# Minibinder mutations against a Bacteroides DUF559 domain-containing protein

A loop tyrosine, offering both an aromatic face and a hydrogen-bonding hydroxyl, marked the binding site on the target, a DUF559 domain-containing protein from unclassified Bacteroides. All structures here were modelled, so every effect on binding is a prediction.

Target sequence: MNITEVNNNEYTHPAAERLWQMLKDRQVKDLFFFHHCRVGMYTLEFYCPAVYLAVELYNETDSSDIPDAEREEYLEDCYGIRIIRFGRQEVLDEPSHVQNEIVRQVEGRMFCEEEPKPHS

Starting 74-residue minibinder: SSNYSYISLEELKEVFESMGRKFLGSKAKKMKASLKKAKSKKEALAVFKKFFKADPRLKNRFEHTFEVFDNMVQ

This is the structural model for those sequences.
């Protein structure tokens, strides 16, 4: 499917609207999230370049809505981008829990100078 | 939903100032002062790159973020 089909599906997802309202305007640790950010050959729905963290939604009721392993490997290997995923209903029903997990992931990646030594 | 990937010059400066506060230590104030002089997104990005690339650790850490910002401001 092309990008146009993805954009049309996005218009029908109130959970995406809710998630953007949590991320916009540097609400998460004073860091900016981009909405629909192109990285290489892919577009990330919500992306924070300060910590290399993307946030995406999935539809819990659609068993075919699973992570694209090739896309995730490309983004991780070429750009060091980690993707975290939340269910649509999870965002609508437990927004504070979703926000707390995003903050935790951001904080964990913000202090890379404290990371364990690389395996090299 | 309303906008994809739009950022104003003022917002971009705030993003870079925020990253400066978090990662540049004592040099953050110098970068902020230089950002005030920038009159375009490309100029602001050049300031950001100058300060972040001057520290080899930050240059390595943010290598791919520079590319993302390049593509965004075109």
């Amino acid at each position: 499917m092309n990008i146009t089909e993805v954009n049309n599906n996005e218009y029908t997802h109130p959970a995406a609207e809710r998630l953007w309202q949590m991320l916009k305007d540097r609400q998460v640790k004073d860091l900016f999230f981009f909405h629909h950010c192109r990285v290489g050959m892919y577009t990330l729905e919500f992306y924070c370049p300060a910590v290399y963290l993307a946030v995406e939604l999935y539809n819990e009721t659609d068993s075919s809505d699973i992570p694209d392993a090739e896309r995730e490997e490309y983004l991780e290997d070429c750009y060091g981008i980690r993707i975290i995923r939340f269910g649509r209903q999870e965002v609508l029903d437990e927004p504070s829990h979703v926000q707390n997990e995003i903050v935790r992931q951001v904080e964990g990646r913000m202090f890379c100078e404290e990371e364990p030594k690389p395996h090299s | 939903s309303s906008n994809y990937s739009y950022i104003s010059l003022e917002e971009l400066k705030e993003v870079f100032e925020s990253m400066g506060r978090k990662f540049l230590g004592s040099k953050a104030k110098k970068m902020k002062a230089s950002l005030k002089k920038a009159k375009s997104k490309k100029e602001a990005l050049a300031v950001f790159k100058k300060f972040f690339k001057a520290d080899p650790r930050l240059k390595n850490r943010f290598e791919h973020t520079f590319e993302v910002f390049d593509n965004m401001v075109q």

That tyrosine, Tyr52, met binder helix 4, as did the target's Phe34, Pro49, Ala50 and Tyr79. Binder helix 1 ran past the target's Arg26, Asp30, Leu31 and Phe32, and the binder's N-terminal loop reached target His36.

1. Predicted affinity after mutating histidine 64 to glutamine and valine 68 to arginine turned out far lower than for the starting design. In helix 4, His64 had rested against target Tyr52 and Tyr79 and hydrogen-bonded to the Cys78 backbone, while Val68 grazed a largely nonpolar patch. The mutant could not be placed reliably and was dropped. Either the lost ring or the bulky new charge could have been responsible.

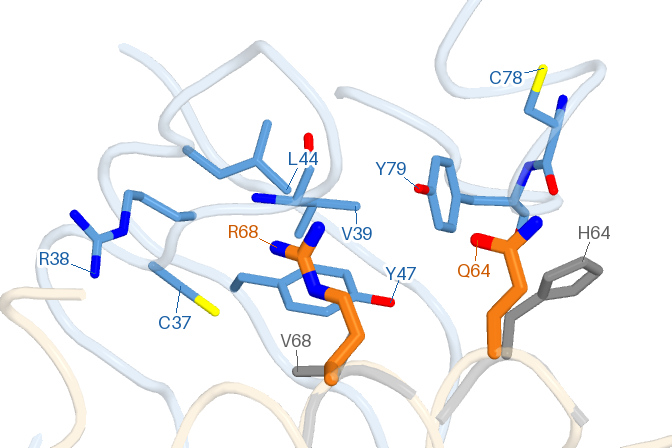
Histidine 64 to glutamine and valine 68 to arginine, laid onto the earlier pose, with old side chains gray, new ones orange and target residues, including Tyr47, Cys78 and Tyr79, blue. In every panel, a dashed line is a polar contact in that particular model; a bond that most other predictions lack is treated as absent in the text.

2. As a variant of the starting design, the threonine 65 to aspartate mutant was a far weaker predicted binder. Thr65, in helix 4, had sat against target Pro49 and hydrogen-bonded to its backbone and to Tyr52. Aspartate gave no dependable pose, possibly because it fitted this small space poorly and could not donate a hydrogen bond to a backbone carbonyl.

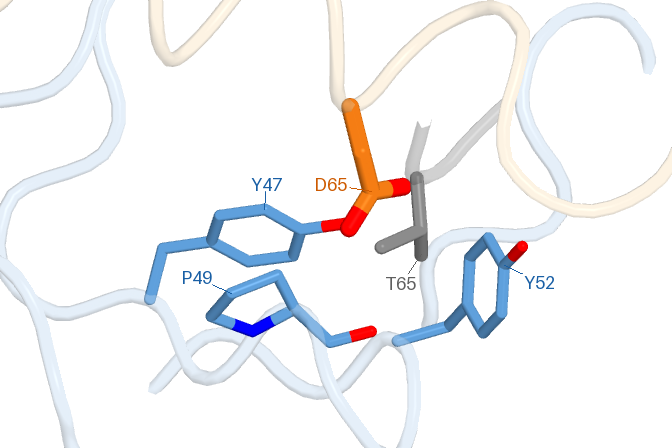
Threonine 65 to aspartate, with target Tyr47, Pro49 and Tyr52.

3. With phenylalanine 62 changed to glutamine, the binder's hold on the target was predicted to loosen greatly. The helix 4 ring had covered target Ala50, and without it the binder's placement was uncertain. A flexible polar amide was probably a poor substitute in this hydrophobic contact.

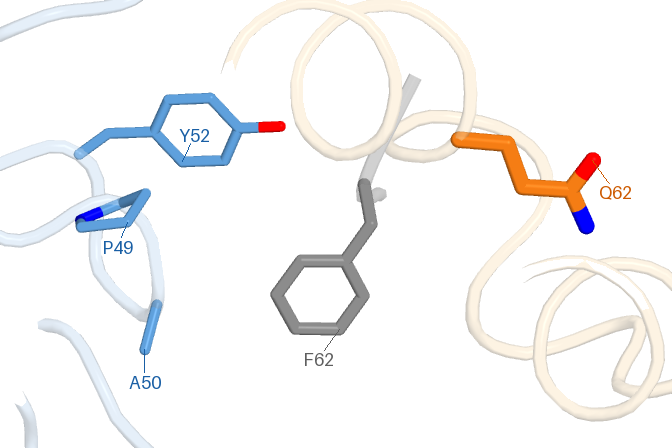
Phenylalanine 62 to glutamine, laid onto the earlier pose, with target Pro49, Ala50 and Tyr52.

4. In the model, serine 5 to isoleucine rendered the binder less sticky toward the target. Ser5, in the N-terminal loop, had only brushed target His35, and isoleucine found no lasting partner. So faint a contact did little to explain the loss.

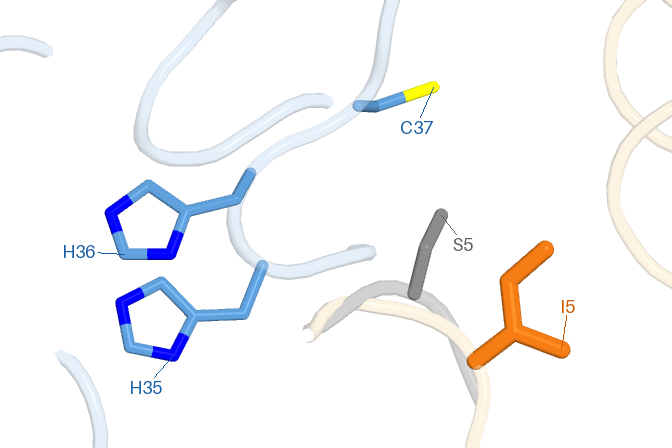
Serine 5 to isoleucine, with target His35, His36 and Cys37.

5. Computed affinity following phenylalanine 69 to leucine turned out far lower. Phe69, in helix 4, had lain against target Phe34 and Pro49, whereas the mutant had no trustworthy pose. Leucine is also hydrophobic, which suggested that the ring's size or flat face mattered. The starting design remained the best design so far.

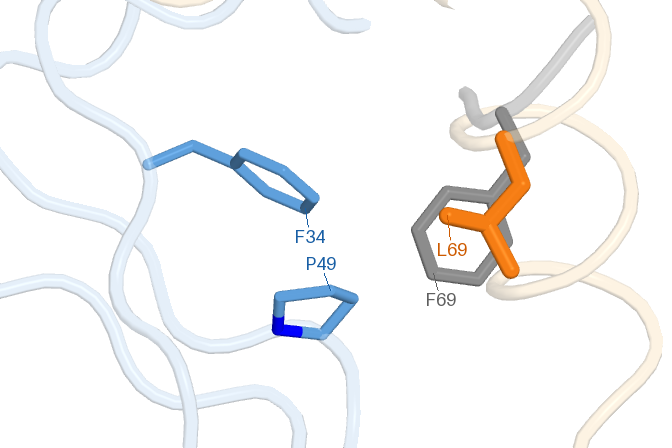
Phenylalanine 69 to leucine, with target Phe34 and Pro49.

6. As a variant of the best design so far, the lysine 22 to leucine mutant was a stronger predicted binder. Lys22, in helix 1, had hydrogen-bonded to the backbone of target Lys29 and leaned on Leu31 and Met110. Leucine gave up the bond, kept both nonpolar partners and added contact with target Asp30, while binder Val68 settled against target Pro49. An uncharged side chain apparently suited this greasy patch, and the mutation was carried forward.

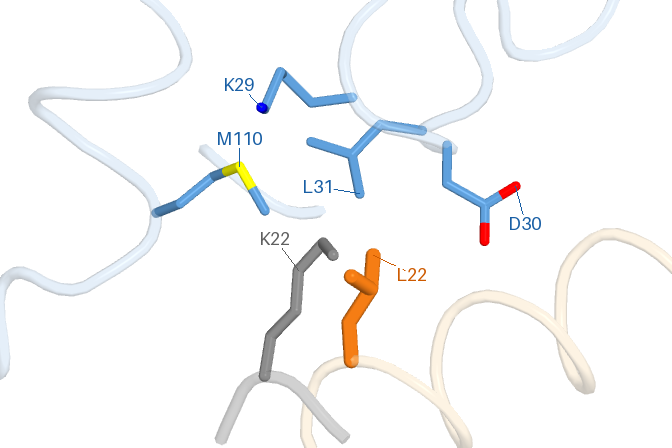
Lysine 22 to leucine, with target Lys29, Asp30, Leu31 and Met110.

7. With phenylalanine 23 changed to tyrosine, the binder's modelled hold stayed about the same. Phe23, in helix 1, had skimmed target Leu31 and Ala50. Tyrosine hydrogen-bonded to the target's Met110 backbone, but the new contacts of binder Leu22 with Asp30 and binder Val68 with Pro49 disappeared. Gain and loss may have cancelled, and Phe23 was retained.

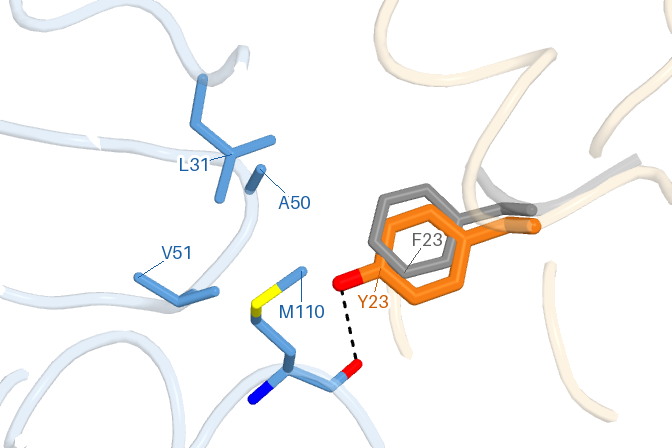
Phenylalanine 23 to tyrosine, with target Leu31, Ala50 and Met110.

8. Together, glutamate 11 to leucine and glutamate 14 to glutamine rendered the binder stickier in the prediction. Both lay in helix 1. Leu11 pressed against target Phe32, which Glu11 had hardly reached, and Gln14 replaced a salt bridge to target Arg26 with a hydrogen bond. In the binder's loop, Tyr4 gained a hydrogen bond to the target's Arg38 backbone, and Tyr6 met target Met1 and Val6. Better cover for Phe32 was a plausible cause, but neither mutation was tested alone. Both were carried forward.

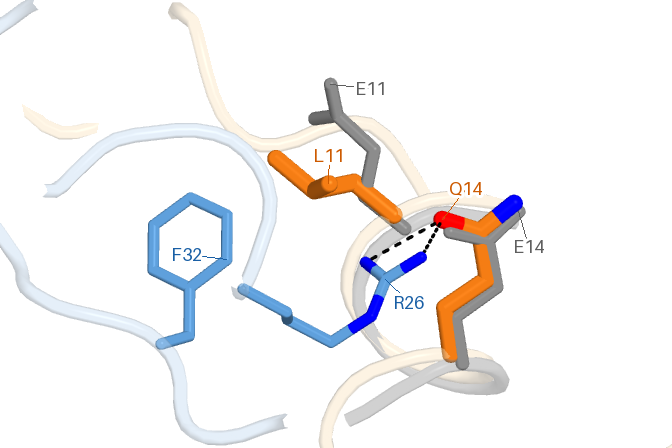
Glutamate 11 to leucine and glutamate 14 to glutamine, with target Arg26 and Phe32.

9. Predicted affinity following serine 5 to asparagine turned out lower. Ser5 by now had no persistent target contact, and asparagine only grazed target Asn2 and Ile3. The neighbouring binder residues Tyr4 and Tyr6 lost the contacts they had just gained. Since isoleucine had also done worse, serine may have helped set the loop's shape.

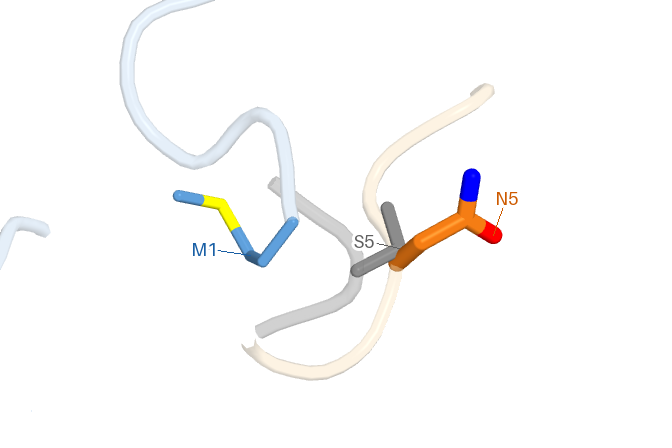
Serine 5 to asparagine, with target Met1.

10. Relative to the best design so far, the threonine 65 to glutamine mutant was a far weaker binder in the model. Glutamine reached target Tyr47 and lay against Pro49 and Tyr52, but lost threonine's side-chain hydrogen bonds to the latter pair. The binder shifted, its Glu67 engaging target Tyr79 while its Tyr6 left target Met1, Val6 and His35. The longer side chain probably could not fit the original arrangement.

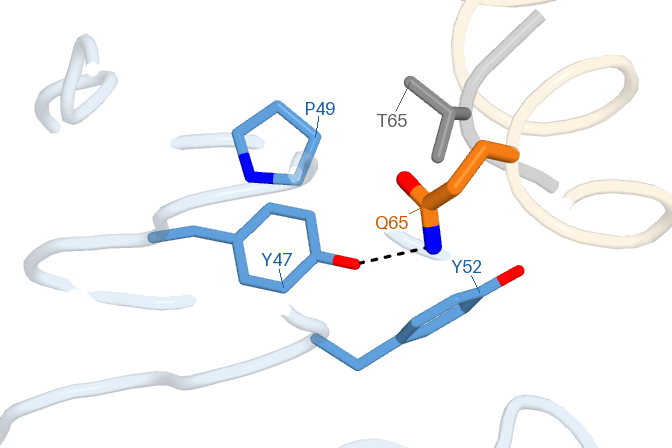
Threonine 65 to glutamine, with target Tyr47, Pro49 and Tyr52.

11. With asparagine 71 changed to leucine, the binder's grip was predicted to remain much as it was. Either residue at this helix 4 position made only glancing contact with target Arg38, so its polarity seemed to matter little. The mutation was not kept.

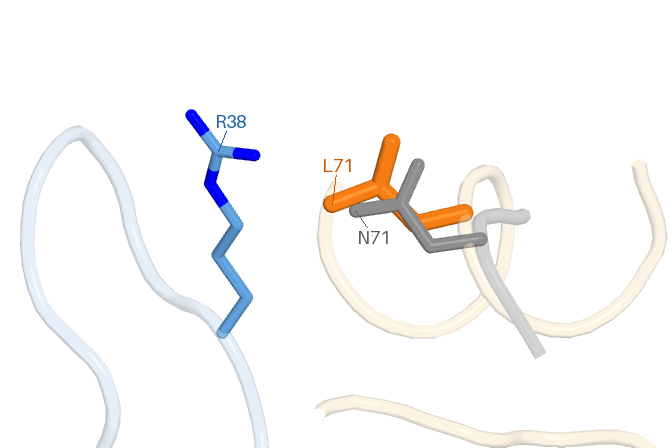
Asparagine 71 to leucine, with target Arg38.

12. As modelled, asparagine 3 to methionine rendered the binder less sticky. Asn3, in the loop, had lightly touched target Val6 and Asn8, whereas methionine lodged against His36 and Cys37. Binder Ser18 gained contact with target Phe32, but binder Tyr6 parted from target Met1. The loop may have been drawn into a poorer position, though the contacts gave no clear explanation.

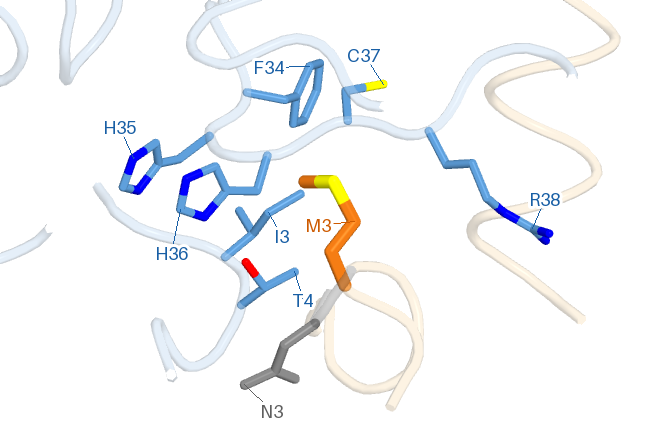
Asparagine 3 to methionine, with target residues including His36 and Cys37.

13. Computed affinity following isoleucine 7 to valine turned out essentially unchanged. In the best design so far, this loop residue rested on target Phe34, and valine did likewise. The extra carbon appeared dispensable, but with nothing gained, Ile7 stayed.

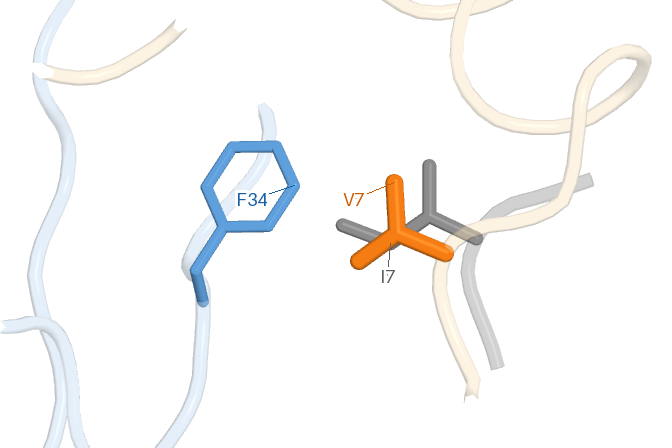
Isoleucine 7 to valine, with target Phe34.

14. As a variant of the best design so far, the mutant combining asparagine 60 to lysine and threonine 65 to asparagine was a far weaker predicted binder. Position 60, in helix 4, had no stable target partner before or after. Asn65 kept the hydrogen bond to the target's Pro49 backbone but lost the side-chain bond to Tyr52. Again, binder Glu67 engaged target Tyr79 and binder Tyr6 lost its partners. The earlier mutants pointed to position 65, although a contribution from the lysine could not be excluded.

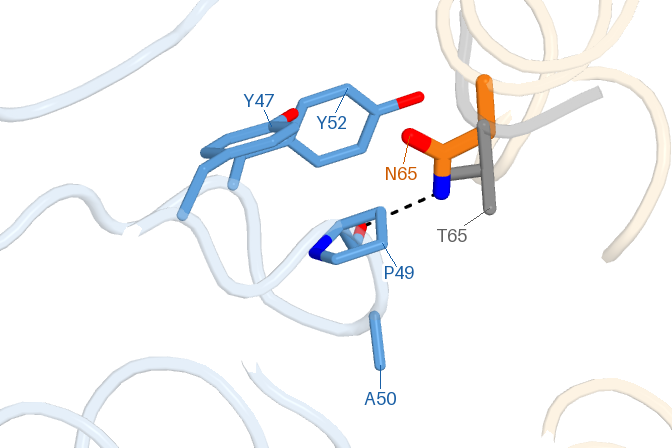
Threonine 65 to asparagine, with target Tyr47, Pro49, Ala50 and Tyr52.

15. With leucine 11 changed to valine, the binder's expected hold remained roughly level. The shorter helix 1 side chain scarcely reached target Phe32, where leucine had made close contact. That contact was therefore unlikely to be the whole reason for the gain in mutant 8. Leu11 was retained.

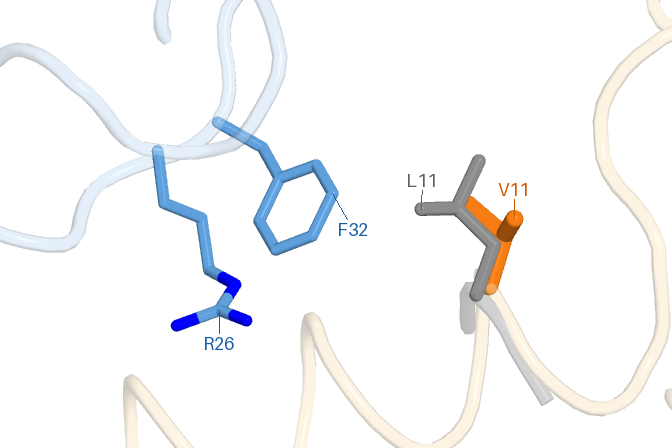
Leucine 11 to valine, with target Arg26 and Phe32.

16. In the prediction, valine 15 to alanine rendered the binder less sticky. Val15, in helix 1, had bridged target Phe32 and Phe34, but alanine reached only Phe32. Binder Tyr4 and Tyr6 also lost their contacts with target Arg38, Met1 and Val6. A lone methyl group probably left the space beside the rings underfilled.

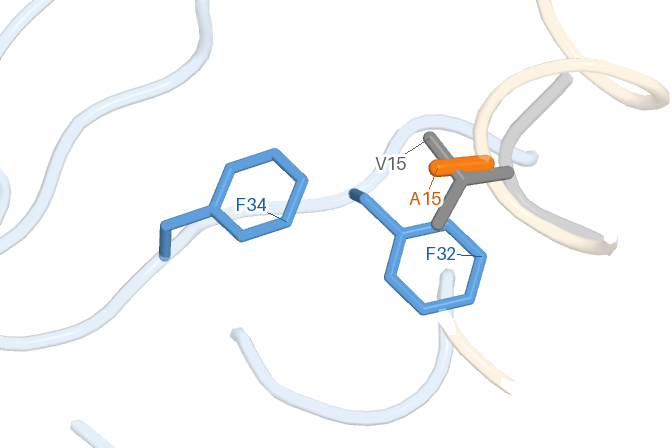
Valine 15 to alanine, with target Phe32 and Phe34.

The best design overall was mutant 8, carrying glutamate 11 to leucine, glutamate 14 to glutamine and lysine 22 to leucine. It was predicted to bind far better than the starting design, and its interface was modelled with confidence.

Final sequence: SSNYSYISLELLKQVFESMGRLFLGSKAKKMKASLKKAKSKKEALAVFKKFFKADPRLKNRFEHTFEVFDNMVQ

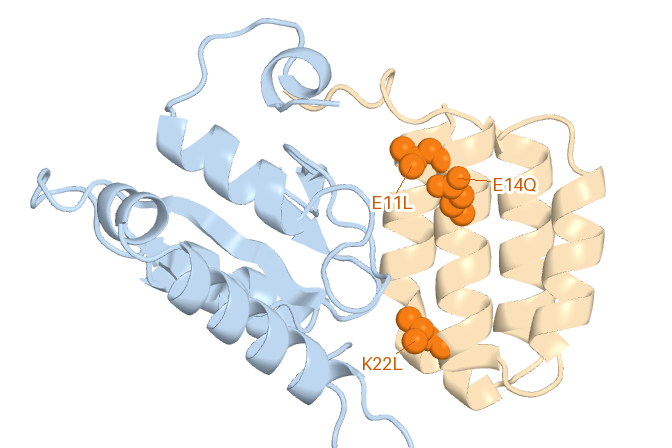
The whole final complex, with the target pale blue, the binder pale orange and the side chains that differ from the start as orange spheres.

The predictions favored an interface anchored by binder helix 4, with the small hydroxyl-bearing Thr65 bonded to target Pro49 and Tyr52, and aromatic rings at 62 and 69 covering target Ala50, Phe34 and Pro49. Aspartate or a larger amide at 65, glutamine at 62 and leucine at 69 were changes to avoid. His64 and Val68 also looked worth keeping, though they were only tested together.

In helix 1, the predictions favored leucine at 22 against target Leu31 and Met110, and valine over alanine at 15. They also preferred an aliphatic residue at 11 with glutamine at 14 to a pair of glutamates. Binder positions 7, 23 and 71 tolerated the substitutions tried, while the N-terminal loop fared best with Asn3 and Ser5 left small and polar.